# A minibinder against a MupG family protein

The target is a MupG family protein from Bacillus thuringiensis, with a TIM beta-alpha barrel fold. The sequence used here may be just one domain of it.

Target sequence: MLGYSIYFSQLDMSFVKNMNRRGIRTIFTSLHIPEEQINHQIIKDFFVDSKENNRDVVIDISNNTLQVIGINDYLEMKTLGVKIIRIDFGISDEEIVELQKHFRVILNASTLEEQKICKLQEKGLNLNHIVAMHNFYPREYTGISLEFFSDKNRVFKKYRV

Starting binder, 63 residues: SPFELIRRVRIQHDGMTIIFDIFPHPKGFNVNVEVYDNDEPDDDPLIFFLFMTLEELLKLLGL

Here is the predicted structure of the unmutated complex.
Amino acid sequence: MLGYSIYFSQLDMSFVKNMNRRGIRTIFTSLHIPEEQINHQIIKDFFVDSKENNRDVVIDISNNTLQVIGINDYLEMKTLGVKIIRIDFGISDEEIVELQKHFRVILNASTLEEQKICKLQEKGLNLNHIVAMHNFYPREYTGISLEFFSDKNRVFKKYRV
Amino acid sequence: SPFELIRRVRIQHDGMTIIFDIFPHPKGFNVNVEVYDNDEPDDDPLIFFLFMTLEELLKLLGL
């Protein structure tokens, strides 16, 4: 499966159409960047287009998301068309477990340690799918090694059902 | 085109087969990574979707 990571503000319809023609069916994007002015209608239109084109959309969220898109509760994202979320930062373990009841939840594998995975599983988190999304531009995480991938694979397979 | 596969790199590491599919990105590369366990060939791979700079990518691949 081919996927592409890009900031929501960098998406335009020409870019998205070209992606579809190349067989890219998964977009990883974000709703927590304060500098981006993202209103609800733009979000809804993107999800309508994505559904019409059989595109999966994974939304990166944080505690900034509520303010960035002007909502009071993460569950309001359902009315915008959000189905799959990736948890970045500032969202509590209890919130993550609750969100899994309403969304397909993907954890940020690039920063998770095994102890945190264990604690979430003890609280009832289902760990069927974990996808690492590093970042959308250079960060201090740029030291990813081959050992990172093999270590993460072993840990995540240990906790899969 | 910005979505044309530049290169596929296959690496054997620690009993895993790691496949990197490298695509253009405006600020570097989009890298799709699939990790297969050589002892469990019928399992689905673990999948990563990454942005990397050229320097990061070369360091990761040992180039």
């Amino acid at each position: 499966m081919l996927g592409y990571s890009i900031y929501f503000s960098q998406l335009d319809m020409s870019f998205v159409k070209n992606m579809n023609r190349r067989g890219i069916r998964t977009i990883f994007t974000s709703l927590h960047i304060p500098e981006e002015q993202i209103n609800h209608q733009i979000i809804k239109d993107f999800f309508v287009d994505s559904k019409e084109n059989n595109r999966d959309v994974v939304i990166d969220i944080s505690n900034n998301t509520l303010q960035v898109i002007g909502i009071n509760d993460y569950l309001e994202m359902k009315t915008l068309g959000v189905k799959i979320i990736r948890i970045d930062f500032g969202i509590s373990d209890e919130e993550i477990v609750e969100l899994q009841k309403h969304f397909r939840v993907i954890l940020n594998a690039s920063t998770l340690e095994e102890q945190k995975i264990c604690k979430l599983q003890e609280k009832g988190l289902n760990l069927n799918h974990i996808v690492a999304m590093h970042n959308f531009y250079p960060r201090e995480y740029t030291g990813i090694s081959l050992e990172f991938f093999s270590d993460k694979n072993r840990v995540f397979k240990k906790y899969r059902v | 085109s910005p979505f044309e596969l530049i290169r596929r790199v296959r690496i054997q590491h620690d009993g895993m087969t790691i496949i990197f599919d490298i695509f253009p990105h405006p600020k570097g590369f989009n890298v799709n990574v699939e990790v297969y366990d050589n002892d469990e060939p019928d399992d689905d791979p673990l999948i990563f979707f990454l942005f990397m700079t050229l320097e990061e990518l070369l360091k990761l691949l040992g180039l």

The site includes the target's N-terminal strand (Gly3 to Ile6), a helix bearing Phe15, Asn18, Met19 and Arg22, a loop from Ile130 to Arg139, and a helix from Leu146 to Lys157. The binder meets it with four strands, several loops and a helix. All structures and binding effects described here are computed, and none has been measured.

Each mutant is built from and compared with the template, meaning the best design so far. Substitutions always refer to the binder, and they are carried forward only when a mutant becomes the template.

## The two target helices and their surroundings

The first mutant is F3R+I18F. In the binder's N-terminal loop, Phe3 rests against target Tyr4, Phe15, Asn18, Met19, Arg22 and Ile24, while Ile18 in strand 2 only grazes target Leu146 and Phe149. The mutant scores below the template, and its binding mode is uncertain. Arginine is probably a poor match for a largely hydrophobic patch beside target Arg22, though its effect is not isolated.

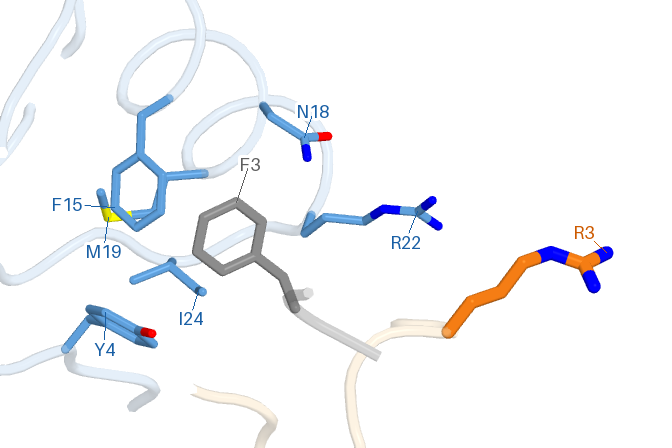
F3R laid onto the earlier design's pose, with the old side chain gray, the new one orange, and target residues including Phe15, Met19 and Arg22 blue. Throughout, dashed lines are the polar contacts of just the one model drawn; a bond that most other predictions lack is treated as absent in the text.

M16F+I18F puts two aromatic rings on binder strand 2, where Met16 contacts target Ser150 and Asn153 and Ile18 lies near Leu146 and Phe149. Predicted affinity is essentially unchanged, and the template stays. Binder Phe16 additionally reaches target Arg154, and Phe18 sits against target Leu146 and Phe149. However, binder Phe3, Ile11 and Phe20 lose contacts, so the rings may merely redistribute the packing.

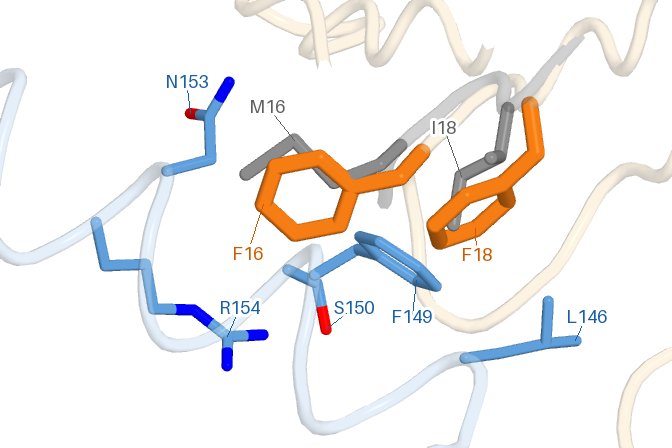
M16F+I18F with target Leu146, Phe149, Ser150, Asn153 and Arg154.

F3G+F49Y removes the ring facing target Phe15 and Met19 and adds a hydroxyl to Phe49, which lies in binder strand 4 against target Gly3, Phe28 and Val131. Predicted affinity decreases, and no dependable complex emerges. Emptying the Phe3 patch is a plausible cause.

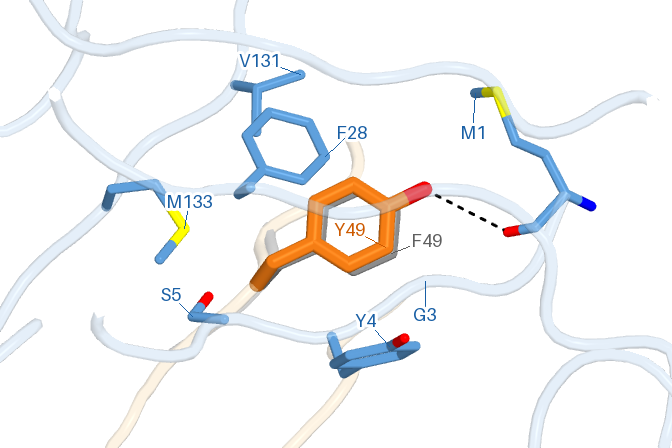
F49Y with target Met1, Gly3, Phe28 and Val131.

I18Y alone replaces the isoleucine that brushes target Leu146 and Phe149. It comes out behind in the prediction, with no reliable placement on the target. Since phenylalanine is tolerated here alongside M16F, the trouble may be a hydroxyl lacking a partner among hydrophobic side chains.

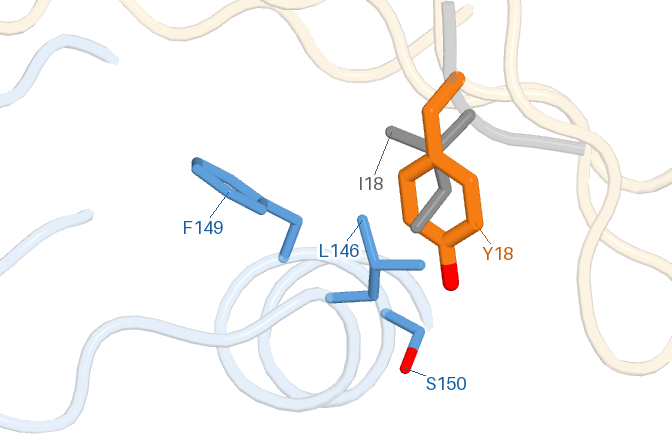
I18Y with target Leu146, Phe149 and Ser150.

L46I+L50K changes binder strand 4, where Leu46 touches target Lys152, Asn153 and Phe156, and Leu50 touches target His134 and Phe149. The pair scores below the template, and its contacts cannot be assigned with confidence. Burying a charge beside Phe149 could be costly, although the different branching at position 46 may also matter.

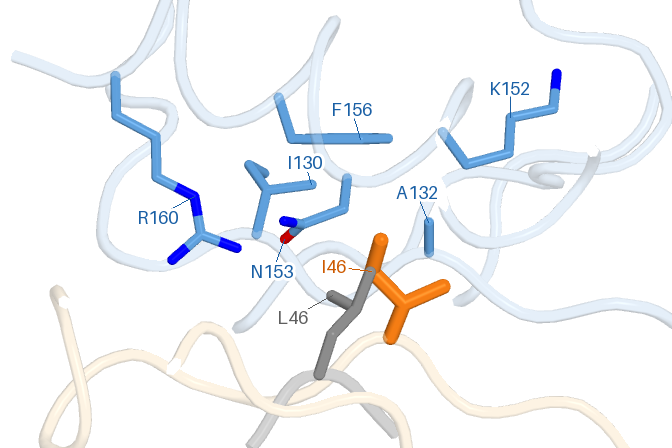
L46I with target Lys152, Asn153 and Phe156.

In I18W+F51L, tryptophan replaces the isoleucine near target Leu146 and Phe149, and leucine replaces a strand 4 ring that lies on target Phe136, Tyr137 and Pro138. The prediction puts this mutant behind and leaves its position on the target unsettled. Tryptophan may be too large for the space, but either substitution could be responsible.

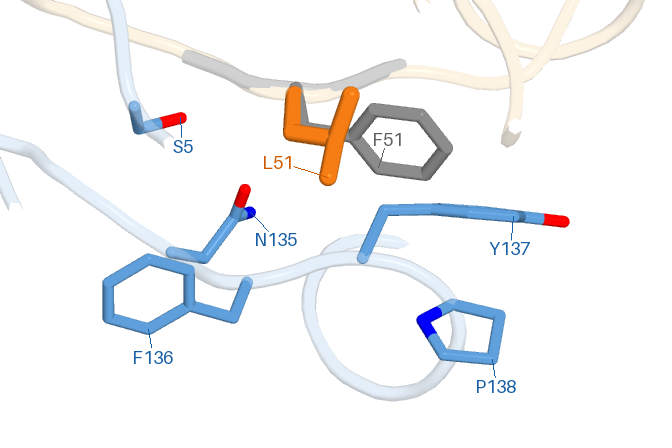
F51L with target Phe136, Tyr137 and Pro138.

F3G+N32D takes the Phe3 ring from the patch around target Met19 and changes Asn32 in binder strand 3, which hydrogen-bonds to the backbone of target Gly3. Predicted affinity decreases, without a trustworthy bound structure. Besides the missing ring, a possible reason is that the aspartate side chain cannot donate a hydrogen bond as asparagine can.

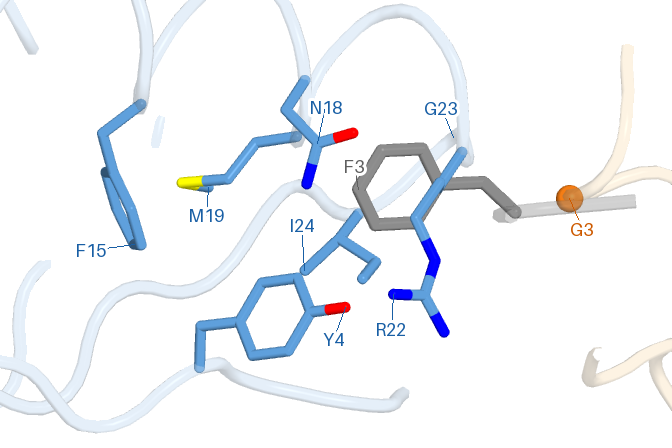
F3G with target Tyr4, Phe15, Met19 and Arg22.

S1Y+M16H replaces the binder's N-terminal serine, which hydrogen-bonds to target Arg22, and the methionine lying against target Ser150 and Asn153. The mutant comes out ahead in the prediction and becomes the template. Binder His16 keeps methionine's partners, reaches target Arg154 and hydrogen-bonds to Asn153, whereas Tyr1 only skims target Asn18 and Arg22. Binder Asp37 also meets target Lys157, and Phe3 loses touch with Arg22. Histidine seems well suited to this polar stretch of helix, though the gain belongs to the pair.

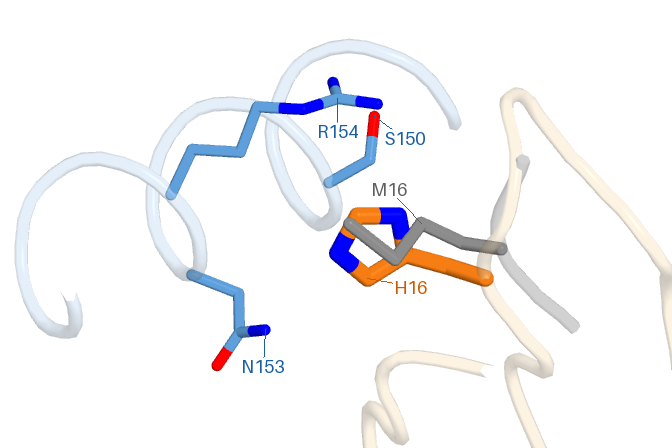
M16H with target Ser150, Asn153 and Arg154.

F20I+L60K alters Phe20 in binder strand 2, which contacts target Leu146 and Phe149, and Leu60 in the binder's helix, which contacts target Ile144, Ser145 and Phe149. It scores far below the new template, and no clear binding mode is found. Shrinking one hydrophobic side chain while charging its neighbor probably spoils the cover over Phe149.

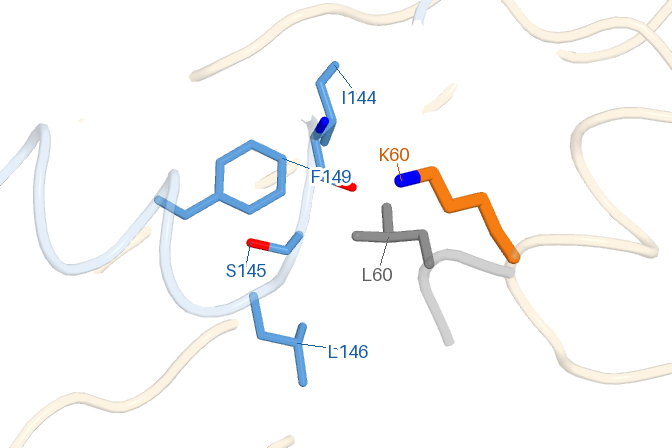
L60K laid onto the earlier design's pose, with target Ile144, Ser145, Leu146 and Phe149.

## Binder strands 3 and 4 and the loops

F51V puts a small, branched side chain in place of the ring that, in this template, contacts target Tyr137 and Pro138. Predicted affinity increases, so F51V joins S1Y+M16H in the template. Binder Val51 rests against target Phe136 and Tyr137 and forms a backbone-to-backbone hydrogen bond with Phe136. Binder Phe3 regains target Arg22, while Asp37 and Ile47 lose their contacts with target Lys157 and Val131, respectively. Valine favors strands, and its small size may let the two backbones approach.

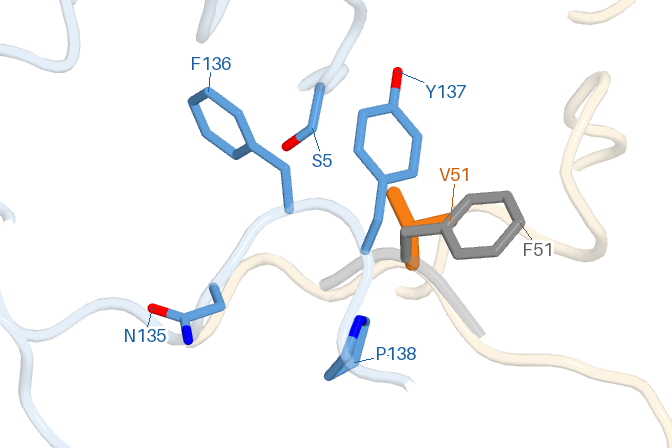
F51V with target Phe136, Tyr137 and Pro138.

E40Q neutralizes a binder loop glutamate that has only glancing contact with target Lys157. The mutant scores level with the template and is not kept. Gln40 is just as loosely engaged, which suggests that this charge contributes little.

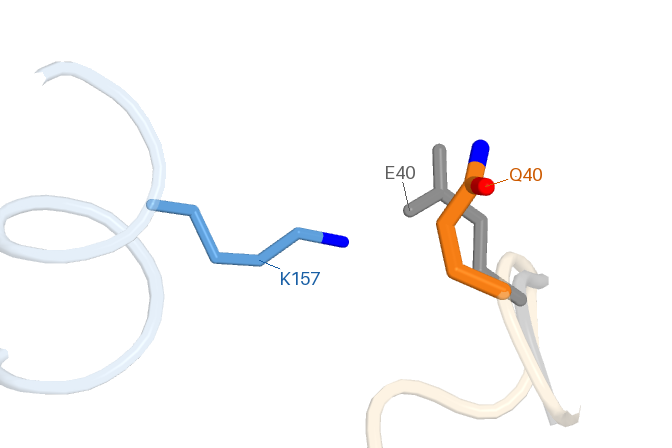
E40Q with target Lys157.

F3Y+V51I slightly enlarges both Phe3, in the patch around target Met19, and Val51, beside target Phe136 and Tyr137. It falls behind in the prediction. Binder Tyr3 retains target Phe15, Asn18 and Met19 but loses Tyr4, Arg22 and Ile24. Ile51 shifts to target Ser5 and Asn135 and lacks the backbone bond to Phe136. New contacts elsewhere, including binder Thr53 and Glu56 with target Pro138, do not compensate. One or both sites may have little room to spare.

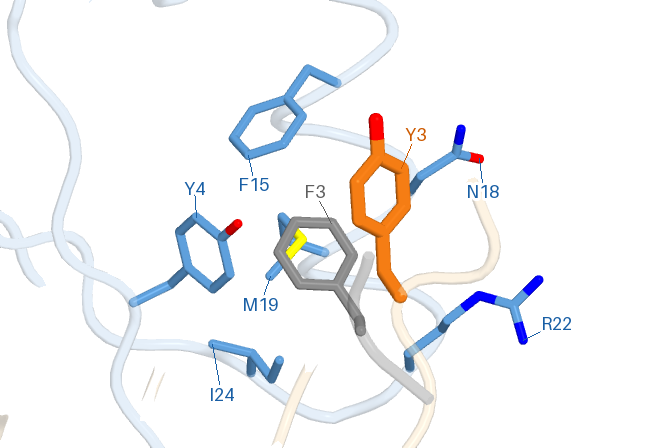
F3Y with target Tyr4, Phe15, Asn18, Met19, Arg22 and Ile24.

V35Y introduces a large ring in binder strand 3, where valine sits against target Phe149 and Asn153. Predicted affinity decreases sharply. Tyr35 keeps both partners and adds target Ser150, but binder Asp14 loses its salt bridge and backbone hydrogen bond to target Arg154. The bulk probably pushes the Asp14 loop off the helix, costing more than the added packing returns.

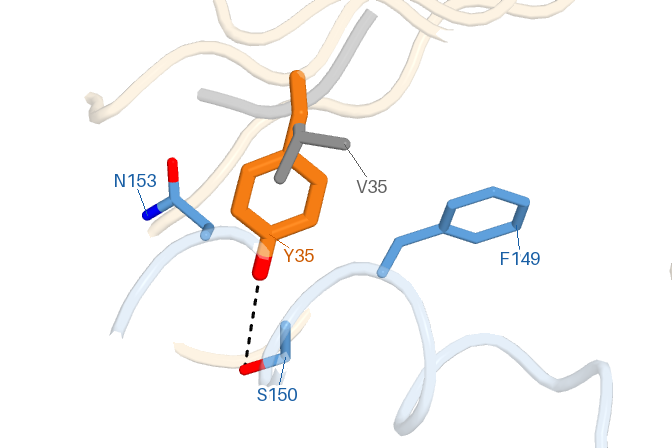
V35Y with target Phe149, Ser150 and Asn153.

Y1E+V51F replaces the tyrosine that grazes target Asn18 and restores the ring at position 51, where valine engages target Phe136 and Tyr137. This mutant scores below the template. Binder Glu1 makes a salt bridge with target Arg22, while Phe51 touches target Phe136 and Pro138 without the backbone bond. Binder Asn30 also loses its hydrogen bond to target Gly3. Given the result for F51V alone, the reversal probably outweighs any benefit from the salt bridge.

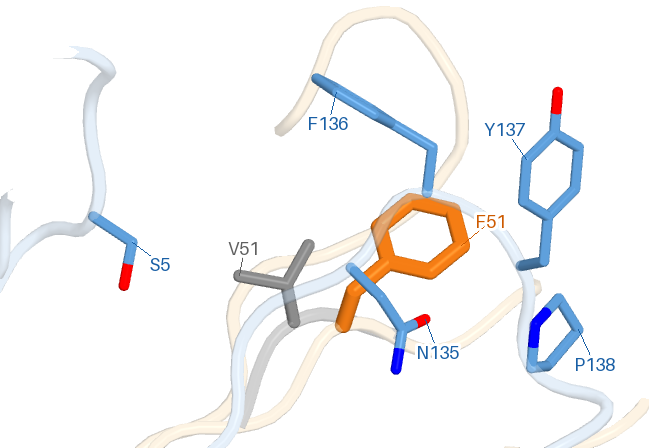
V51F with target Phe136, Tyr137 and Pro138.

## The target's N-terminal strand and neighboring loop

I18L+N30I changes binder Ile18, now in contact with target Leu146, and Asn30 in strand 3, which lies against target Tyr4 and hydrogen-bonds to the backbone of Gly3 and Ser5. It comes out far behind in the prediction, and its placement is uncertain. An isoleucine side chain cannot make those bonds, a likely cause, although I18L is not tested separately.

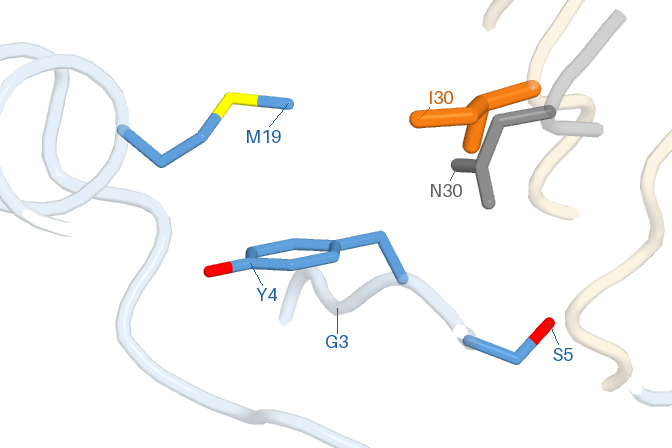
N30I with target Gly3, Tyr4 and Ser5.

F49Y+L60A adds a hydroxyl to the ring now touching target Met1, Gly3 and Phe28, and trims the leucine against target Ile144, Ser145, Leu146 and Phe149. The mutant scores above the template, and both substitutions are carried forward. Binder Tyr49 stays on Gly3 and Phe28, hydrogen-bonds to the Met1 backbone and pairs its own backbone with that of target Met133. Binder Leu50 shifts from target His134 to Met133, and Ala60 only brushes the former partners of leucine. The new bonds may explain the gain, but alanine could also help the binder settle. In the earlier F3G+F49Y, losing Phe3 may have masked any benefit.

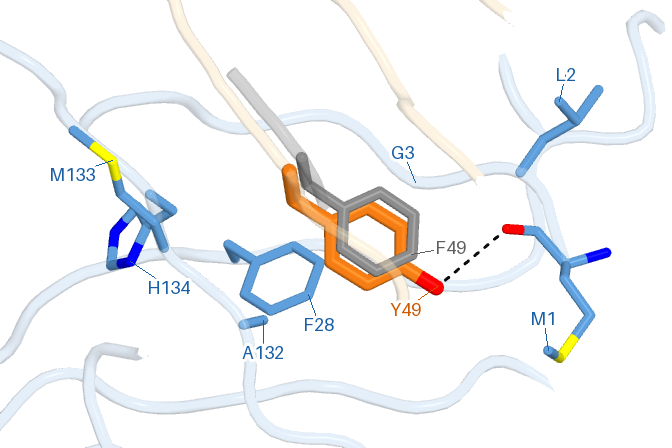
F49Y with target Met1, Gly3, Phe28 and Met133.

F3G+V51L removes the ring from the patch around target Met19 and lengthens Val51, which in this template has only light contact with target Ser5, Asn135 and Arg139. A large decrease in predicted affinity follows. Binder Gly3 scarcely reaches Met19, and Leu51 meets target Pro138. Binder Asp21 also leaves target Leu2, and Pro24 loses its backbone bond to target Tyr4, suggesting a looser hold on the N-terminal strand.

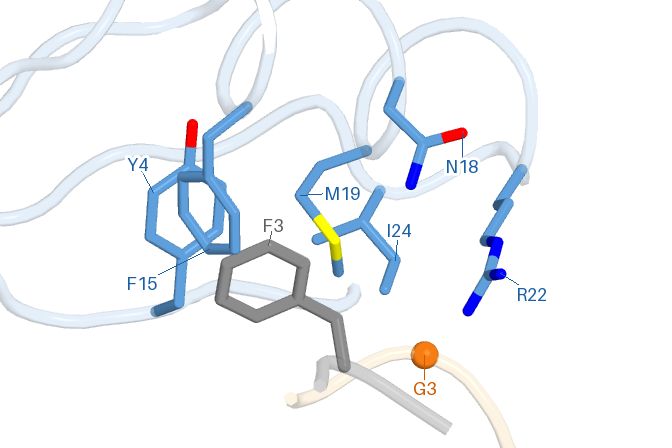
F3G with target Tyr4, Phe15, Met19 and Ile24.

V51L alone changes the same valine near target Ser5, Asn135 and Arg139. It scores far below the template, so the previous loss cannot be assigned simply to F3G. Binder Leu51 touches target Pro138 and makes a backbone hydrogen bond to Asn135, contacts that do not explain the result. Leucine's greater length or weaker strand preference may be unfavorable here.

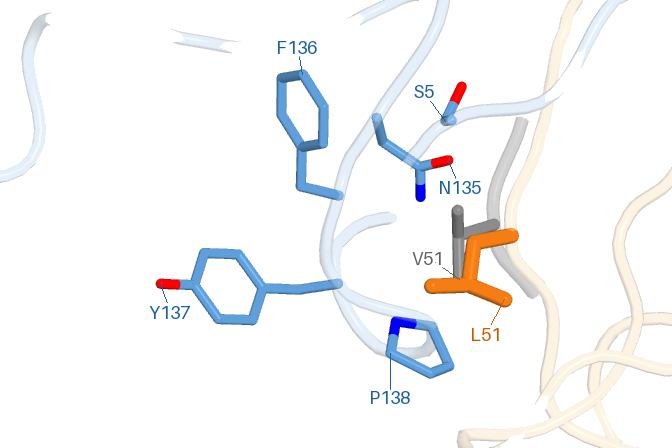
V51L with target Ser5, Asn135 and Pro138.

## The whole interface

The best design carries S1Y+M16H+F49Y+F51V+L60A. It comes out far ahead of the starting binder in the prediction, with a confidently modelled interface.

Final binder: YPFELIRRVRIQHDGHTIIFDIFPHPKGFNVNVEVYDNDEPDDDPLIFYLVMTLEELLKALGL

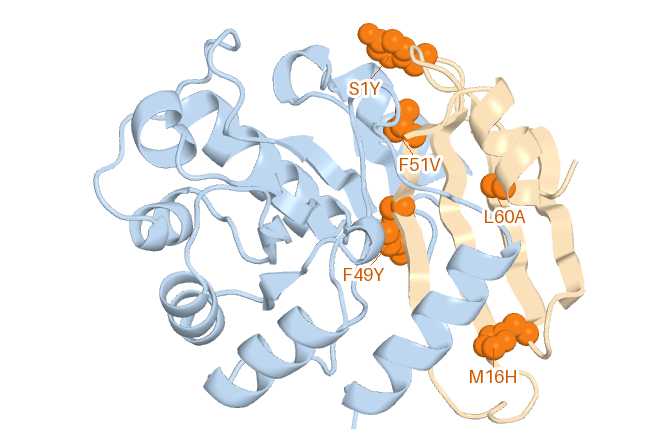
The final complex, with the target pale blue, the binder pale orange and the side chains that differ from the start as orange spheres.

The predictions favor a binder that covers two hydrophobic patches and hydrogen-bonds to the target backbone between them. Binder Phe3 fills the patch around target Phe15 and Met19, while the nonpolar Ile18, Phe20, Val35, Phe48 and Leu50 cover the one around target Leu146 and Phe149. Binder Asn30, Asn32 and Tyr49 supply polar groups for the target's N-terminal backbone. On the polar part of the long helix, binder His16 bonds to target Asn153 and Asp14 pairs with Arg154. The support for His16 and Tyr49 comes from paired substitutions, whereas valine at position 51 is favored on its own over phenylalanine and leucine.

The predictions disfavor added bulk at position 51 and tyrosine at 18 or 35. With less certainty, since these changes come in pairs, they also disfavor replacing Phe3, removing the amides at 30 and 32, and placing lysine at 50 or 60 beside target Phe149. Alanine is acceptable at position 60 alongside Tyr49, and the charge at 40 appears dispensable.